# Mutations in a nanobody against a RelE/ParE family toxin

The target is a bacterial type II toxin-antitoxin system toxin of the RelE/ParE family.

Target sequence: MYRKVTFYTTSDGKCPVAEFIDSQPAKVAQKIAWVLKAVQEIEKVPKTYFKKLSDTDFYEVRIELGGNIYRLLGFFHNGNIVILTNGFQKKTQKTPKSEIEVCEARMKDFLKRSKENGK

Starting nanobody, numbered sequentially along the chain: QLQLVETGGGLVKPGGSLRLSCVVSGFALEFYPMAWVRQAPGKELEWVSSIDSGLDSTYYEDSVKGRFTISTDNAKNTLYLQMSSLKPEDTAVYYCARNYYNLGNKRYWGQGTQVTVSS

Computed backbone of the complex, before any changes:
Amino acid sequence: MYRKVTFYTTSDGKCPVAEFIDSQPAKVAQKIAWVLKAVQEIEKVPKTYFKKLSDTDFYEVRIELGGNIYRLLGFFHNGNIVILTNGFQKKTQKTPKSEIEVCEARMKDFLKRSKENGK
Amino acid sequence: QLQLVETGGGLVKPGGSLRLSCVVSGFALEFYPMAWVRQAPGKELEWVSSIDSGLDSTYYEDSVKGRFTISTDNAKNTLYLQMSSLKPEDTAVYYCARNYYNLGNKRYWGQGTQVTVSS
């Protein structure tokens, strides 16, 4: 296992990626889980599944099923941990700036709370 | 279909041990924070223990620290609670849960398994 994938939680206990996945049809949720396992288990993950976003420190998990396109955004923590912060169904070729901004805000929240807890 | 099924409860004398199991289907538990919660007769729901496999972090309510151990087998999609040095005050229905920060949302809970600690 080359990476460990986990989901960001808010300070009040919500898990936005879990809520996104739960809002999808079951076959989409199954495909997302399969791709997340591939991100953990493949040393050099094909860019069809996992890609660094240009000009950011953020990464995009990439899922496609039945002509529909889904993305989960996140960042690396402590070398090999991937913290996923938000998910969305993609409507255009470019990742929306608003989703990148959500990822950044959640990364900052995660890092702040980790330092407060001595991690 | 999300399903969480708890087993392993029963009647045990004070000082005894039990291992609770929760078999999960419909999602890969390794990506989600998982918890055990309990409800004693006539009392409110009480958080017992949580695990975040992605961060290799475990957490325990003070009264169970050193006596209970939470763990997962991700290949079997199963959550465990090893209970030892059981006391009468541990008598409760024990539930396996996802998203434990929102205790009011029982959609992601099992049906529970009864643990009775009595002479």
């Amino acid at each position: 296992m080359y990476r460990k994938v986990t989901f960001y939680t808010t300070s009040d206990g919500k898990c936005p990626v879990a809520e996104f996945i739960d809002s999808q049809p079951a076959k989409v949720a199954q495909k997302i889980a399969w791709v997340l396992k591939a991100v953990q288990e493949i040393e050099k993950v094909p860019k069809t599944y996992f890609k660094k976003l240009s000009d950011t420190d953020f990464y995009e998990v990439r899922i496609e099923l039945g002509g529909n396109i889904y993305r989960l955004l996140g960042f690396f923590h402590n070398g090999n941990i991937v913290i996923l912060t938000n998910g969305f169904q993609k409507k255009t070729q470019k990742t929306p700036k608003s989703e990148i901004e959500v990822c950044e805000a959640r990364m900052k929240d995660f890092l702040k709370r980790s330092k407060e807890n001595g991690k | 279909q999300l399903q969480l099924v708890e087993t392993g409860g029963g009647l045990v004398k004070p000082g005894g041990s039990l291992r609770l199991s929760c078999v999960v289907s419909g999602f890969a538990l390794e990506f989600y924070p998982m918890a055990w919660v309990r409800q004693a007769p006539g009392k409110e729901l009480e958080w017992v223990s949580s695990i975040d496999s992605g961060l290799d972090s475990t957490y325990y309510e003070d009264s169970v620290k050193g006596r209970f151990t939470i763990s997962t087998d991700n290949a079997k999609n199963t959550l465990y609670l090893q209970m030892s040095s059981l006391k009468p005050e541990d008598t409760a229905v024990y539930y396996c849960a996802r998203n434990y920060y929102n205790l009011g949302n029982k959609r992601y809970w099992g049906q529970g398994t009864q643990v009775t600690v009595s002479s």

All structures and binding outcomes described here are computed predictions, not measurements.

## Asp52→Asn

With Asp52→Asn in CDR2, the candidate far outperforms the starting design in silico. Both side chains hydrogen-bond to target Thr6, so the contact changes lie elsewhere. Binder Phe31 gains a backbone-to-backbone hydrogen bond with target Phe7, binder Leu55 reaches target Phe110, and binder Ser53 loses its backbone bond to target Lys4. A neutral amide is cheaper to bury than a carboxylate, which may let the loops settle closer. This candidate becomes the parent, the design on which further mutations are made.

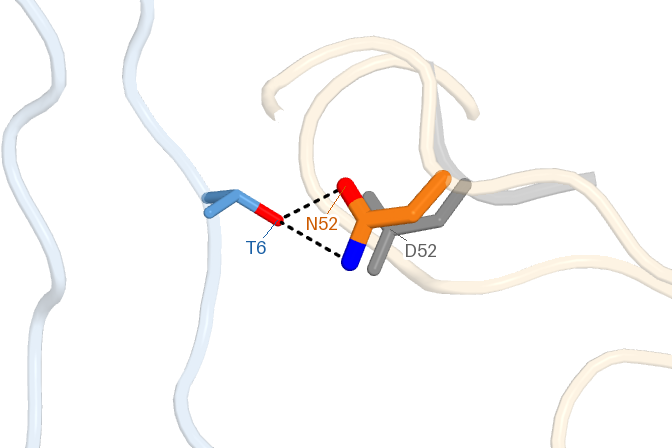
Asp52→Asn beside target Thr6, with the old side chain in gray, the new one in orange and the target in blue. The close-ups each come from a single predicted structure, whose polar contacts are dashed; the text goes by what most predictions agree on, which may be fewer bonds.

## Phe31→Tyr

Phe31→Tyr, in CDR1, comes out far behind the parent in the prediction. The parent's ring lies against target Val5, Phe7, Leu36, Lys37 and Gln40, where a strand meets a helix, while its backbone bonds to target Thr6 and Phe7. The candidate cannot be placed reliably, but an added hydroxyl plausibly suits this largely hydrophobic site poorly.

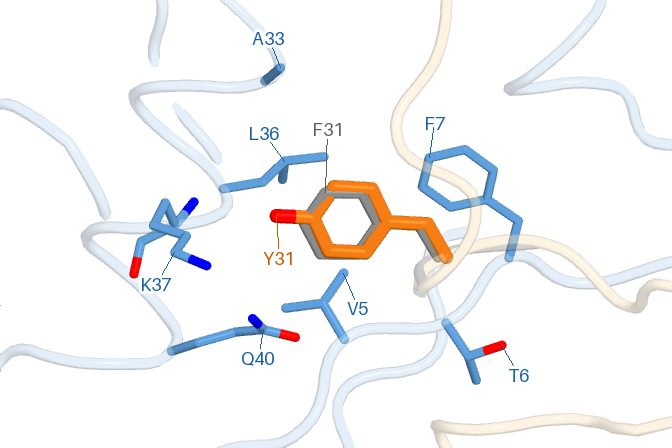
Phe31→Tyr among target Val5, Phe7, Leu36, Lys37 and Gln40.

## Asp56→Pro

The CDR2 mutation Asp56→Pro underperforms heavily in silico. Asp56 forms a salt bridge with target Lys4, which proline cannot make, and proline also restricts the backbone. Either effect could matter, and the candidate yields no dependable complex to examine.

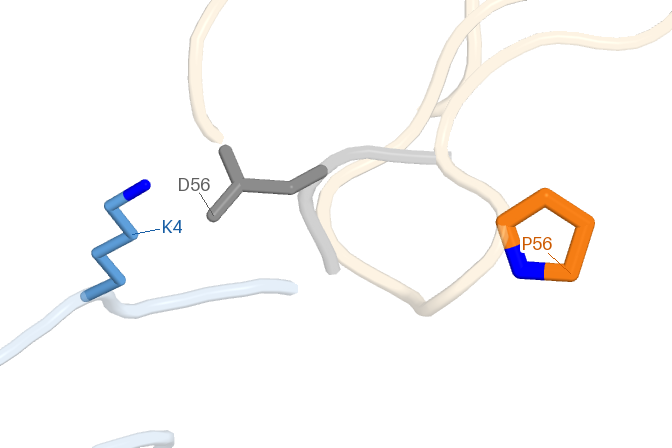
Asp56→Pro near target Lys4, with the variant laid onto the parent's pose.

## Phe31→Leu

The prediction puts Phe31→Leu far behind the parent. How this candidate sits on the target is uncertain. Leucine is hydrophobic, but it probably cannot fill the space that the flat ring occupies between target Phe7 and the helix bearing Leu36.

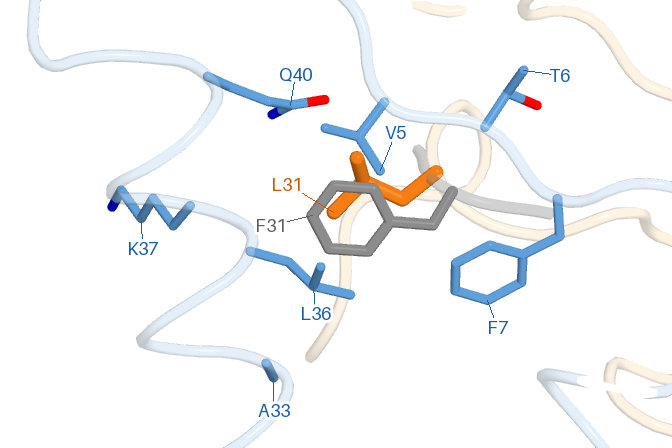
Phe31→Leu with target Val5, Phe7, Leu36, Lys37 and Gln40.

## Ser50→Arg

Ser50→Arg, in CDR2, comes out about level with the parent in the prediction. Neither residue holds a lasting contact with the target. Elsewhere, binder Asn99 gains a hydrogen bond to target Asp22 and binder Tyr101 meets target Lys14, without evident net benefit. Ser50 stays.

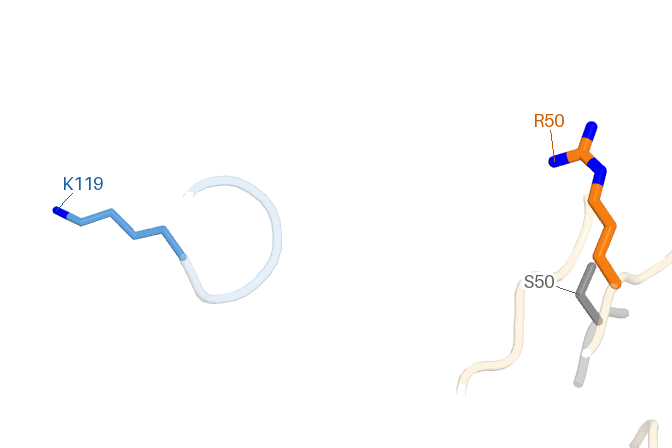
Ser50→Arg, shown with target Lys119.

## Tyr32→Trp

A candidate carrying Tyr32→Trp in CDR1 underperforms by a wide margin in silico. The parent's tyrosine rests against target Phe7 and Ala18. The larger indole may not fit there, although the modelled placement is too uncertain to show this.

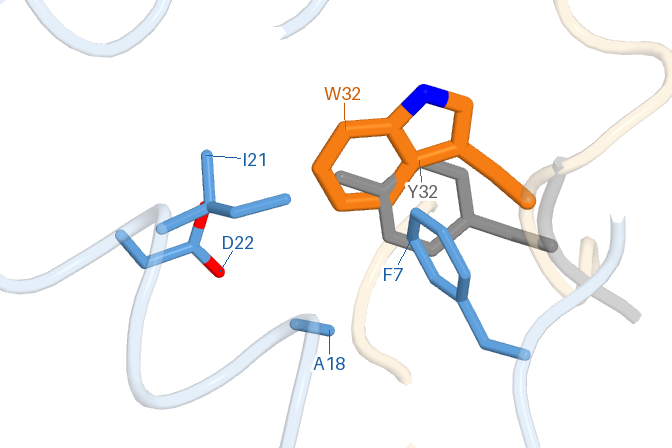
Tyr32→Trp with target Phe7, Ala18, Ile21 and Asp22.

## Tyr101→Arg

In CDR3, Tyr101→Arg outperforms the parent in silico. Tyrosine lies against Gly13 in a target loop. Arginine keeps that contact and adds a hydrogen bond to the backbone of target Ser11, suggesting that a long, flexible donor suits the loop's carbonyl groups. The mutation joins Asn52 in the parent.

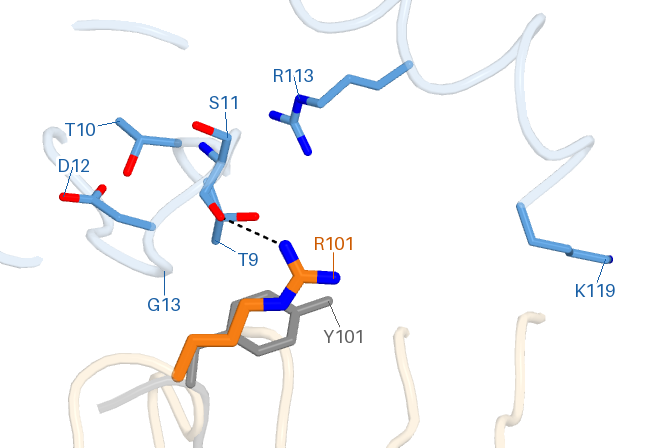
Tyr101→Arg beside the target stretch from Thr9 to Gly13.

## Phe31→Leu with Arg101 present

Made on the updated parent, Phe31→Leu again comes out far behind in the prediction. Leucine retains the backbone bonds to target Thr6 and Phe7 and the packing against Val5 and Phe7, but loses the target helix residues Leu36, Lys37 and Gln40. Spanning strand and helix therefore appears to be central to the ring's role.

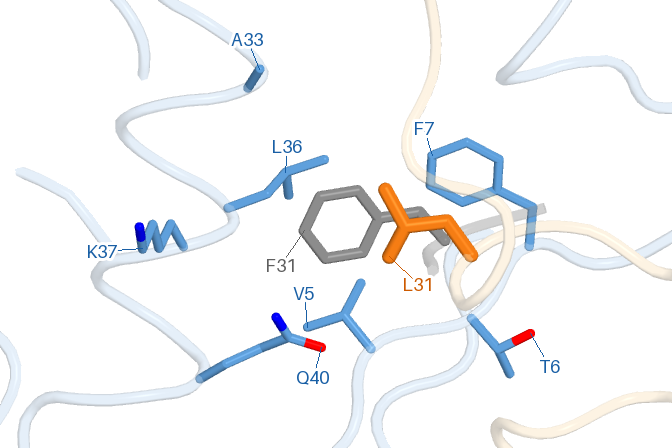
Phe31→Leu amid target Val5, Thr6, Phe7, Leu36, Lys37 and Gln40.

## Tyr108→Leu

Tyr108→Leu, in CDR3, leaves the computed outcome essentially unchanged. The tyrosine's hydrogen bond to target Asp22 disappears, and leucine makes no persistent contact in its place. That bond seems dispensable, perhaps because binder Arg98 also engages Asp22. The parent keeps Tyr108.

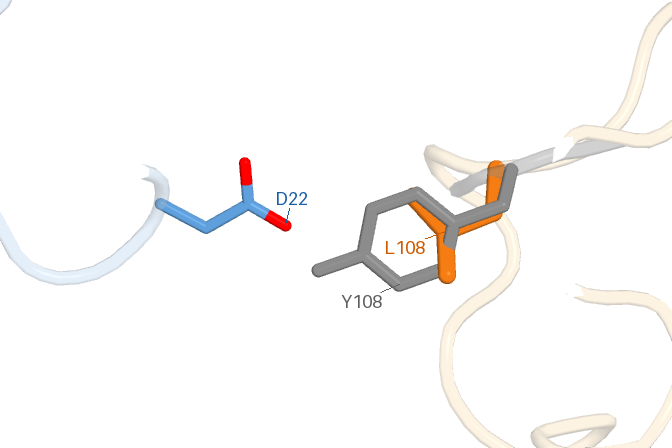
Tyr108→Leu near target Asp22.

## Asn102→Glu

The CDR3 candidate Asn102→Glu roughly ties with the parent in silico. Asparagine only grazes target Asp12, Gly13 and Lys14. Glutamate settles against Lys14 but also approaches the like charge of target Glu19, so gain and penalty may cancel. The mutation is not kept.

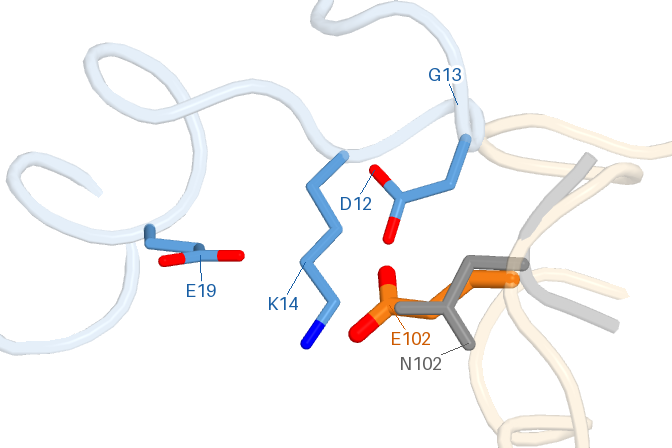
Asn102→Glu with target Asp12, Gly13, Lys14 and Glu19.

## Phe31→Tyr with Arg101 present

Phe31→Tyr greatly underperforms this parent too in silico. Tyrosine preserves most of the ring's contacts but trades packing against target Lys37 for a hydrogen bond to that residue's backbone. Binder Arg101 also loses its bond to target Ser11. Accommodating the hydroxyl may shift the binder, at a cost that the new bond does not repay.

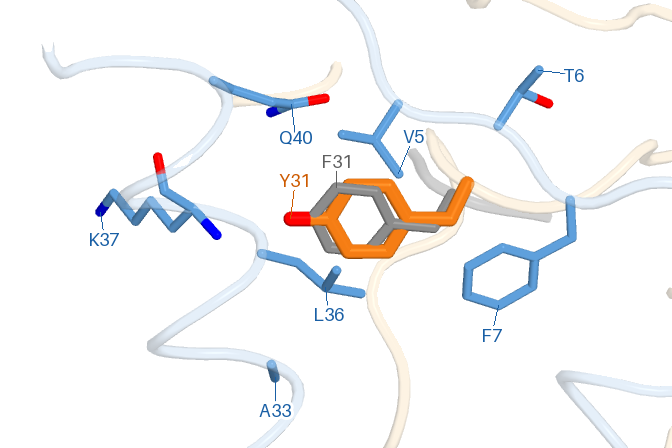
Phe31→Tyr amid target Val5, Thr6, Phe7, Leu36, Lys37 and Gln40.

## Glu30→Gly

Glu30→Gly, in CDR1, falls far behind in the prediction. Glutamate hydrogen-bonds to target Gln40, whereas glycine merely brushes target Val5. Binder Phe31 also loses contact with target Lys37, and binder Arg101 with target Ser11 and Gly13. The missing bond, a more flexible loop, or both may loosen the wider interface.

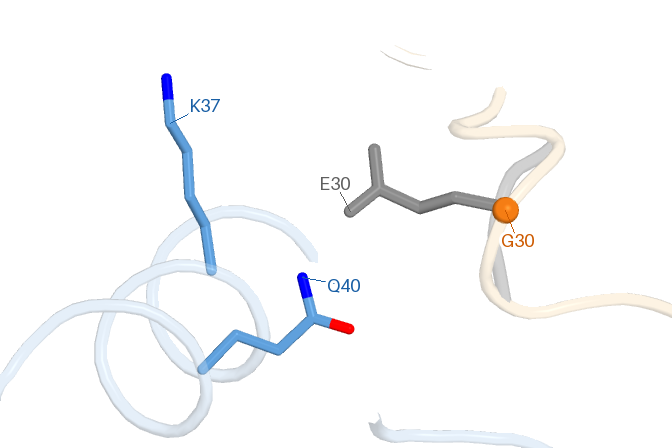
Glu30→Gly beside target Lys37 and Gln40.

## Leu55→Tyr

With Leu55→Tyr in CDR2, the candidate underperforms sharply in silico. Leucine nestles against target Thr6, Ile81 and Phe110. Tyrosine finds no stable contact, and binder Phe31 loses its backbone bond to target Thr6. This patch seems to suit a compact aliphatic group better than a longer ring with a polar tip.

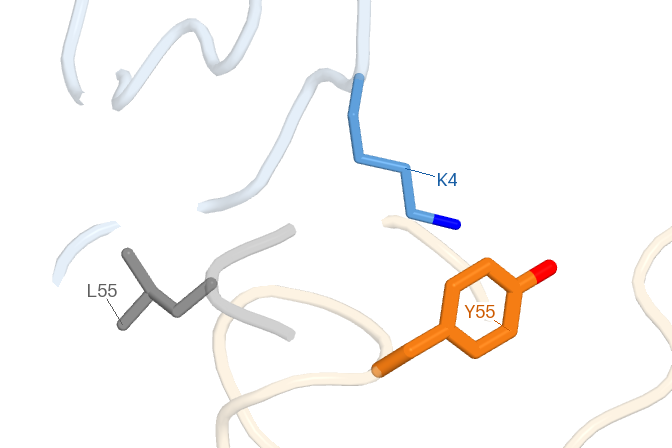
Leu55→Tyr near target Lys4, with the parent laid onto the candidate's pose.

## Pro33→Glu

Pro33→Glu, in CDR1, comes out ahead of the parent in the prediction. Proline touches target Thr9, while glutamate has no consistent partner on the target, so the local contacts do not explain the gain. Binder Asn99 acquires a hydrogen bond to the backbone of target Gly13, hinting at an indirect adjustment of the loops. Glu33 is carried forward with Asn52 and Arg101.

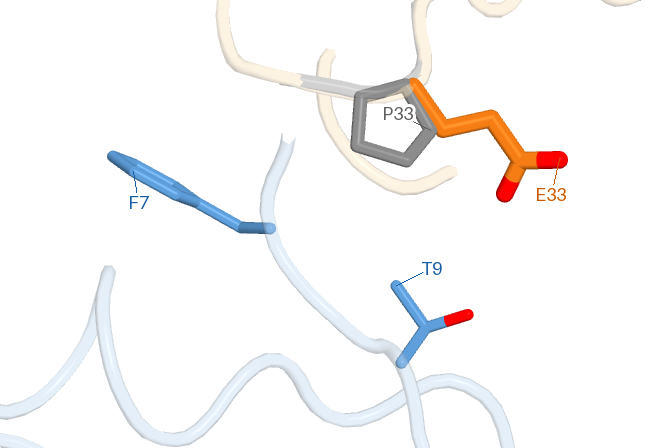
Pro33→Glu with target Phe7 and Thr9.

## Gly54→Ile

The CDR2 mutation Gly54→Ile lands far behind the new parent in the prediction. Glycine skims target Lys4, Val5, Thr6 and Ile81, whereas isoleucine presses against Lys4, Val5 and Thr6. Meanwhile, binder Phe31 loses its backbone bonds to target Thr6 and Phe7, and binder Asp56 loses its salt bridge with target Lys4. The added bulk probably wedges the binder away from the strand.

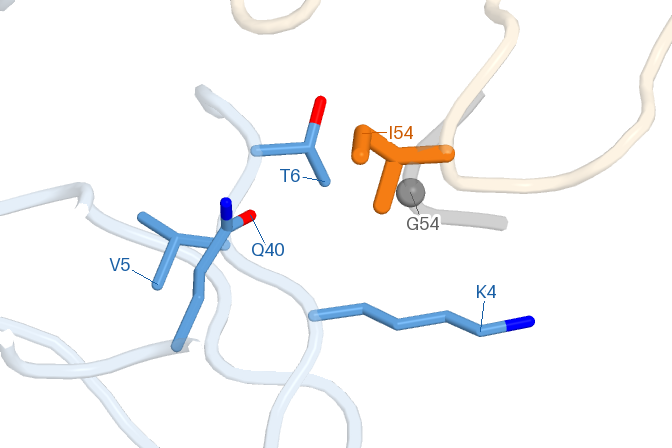
Gly54→Ile with target Lys4, Val5, Thr6 and Gln40.

## Arg107→Lys

Arg107→Lys, in CDR3, performs on a par with the parent in silico. Arginine has only marginal contact with target Asp22, and lysine has none that persists. Little seems to depend on this charge-preserving exchange at the periphery, and Arg107 remains.

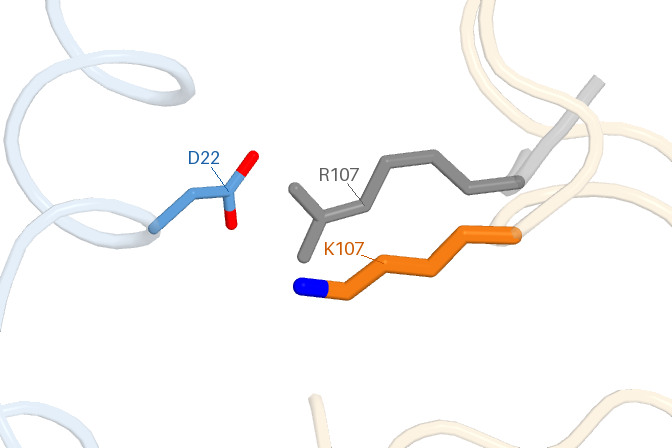
Arg107→Lys near target Asp22.

## Pro33→Glu + Asp52→Asn + Tyr101→Arg

The best design overall combines Pro33→Glu + Asp52→Asn + Tyr101→Arg. It far outperforms the starting nanobody in silico, and its interface is predicted with confidence.

Final sequence: QLQLVETGGGLVKPGGSLRLSCVVSGFALEFYEMAWVRQAPGKELEWVSSINSGLDSTYYEDSVKGRFTISTDNAKNTLYLQMSSLKPEDTAVYYCARNYRNLGNKRYWGQGTQVTVSS

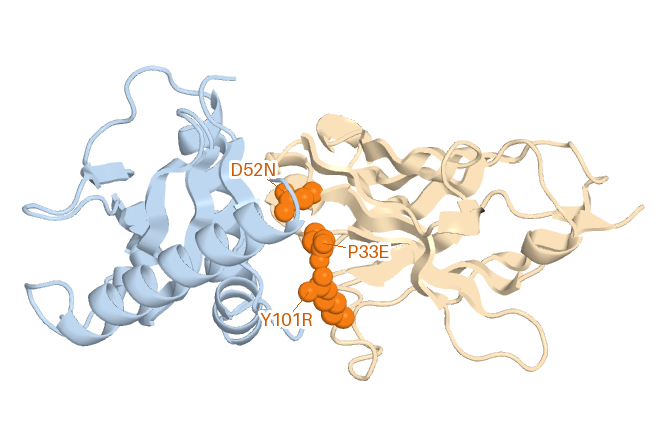
The whole final complex, with the target in pale blue, the binder in pale orange and the mutated side chains as orange spheres.

The predictions favor a binder that lies close along the target strand from Lys4 to Phe7. Binder Phe31 is central, bonding to that strand through its backbone while its ring reaches the helix. Beside it, the favored residues are Glu30, which hydrogen-bonds to target Gln40, and Tyr32, which covers target Phe7 and Ala18. In CDR2, they are a neutral amide at 52, glycine at 54, an aliphatic leucine at 55 and an aspartate at 56 facing target Lys4.

CDR3 appears more tolerant, with little predicted change from the mutations at 102, 107 and 108. Binder Arg98 pairs with target Asp22, although no mutation tests its importance. Arginine is preferred to tyrosine at 101, where in the final model it rests against target Asp12 and Gly13 without the earlier bond to Ser11. Back in CDR1, glutamate is preferred to proline at 33, apparently for indirect reasons.

The predictions disfavor leucine or tyrosine at 31, extra bulk at 32, 54 or 55, glycine at 30 and proline at 56. They favor keeping the close fit to the strand and helix over adding contacts that disturb it.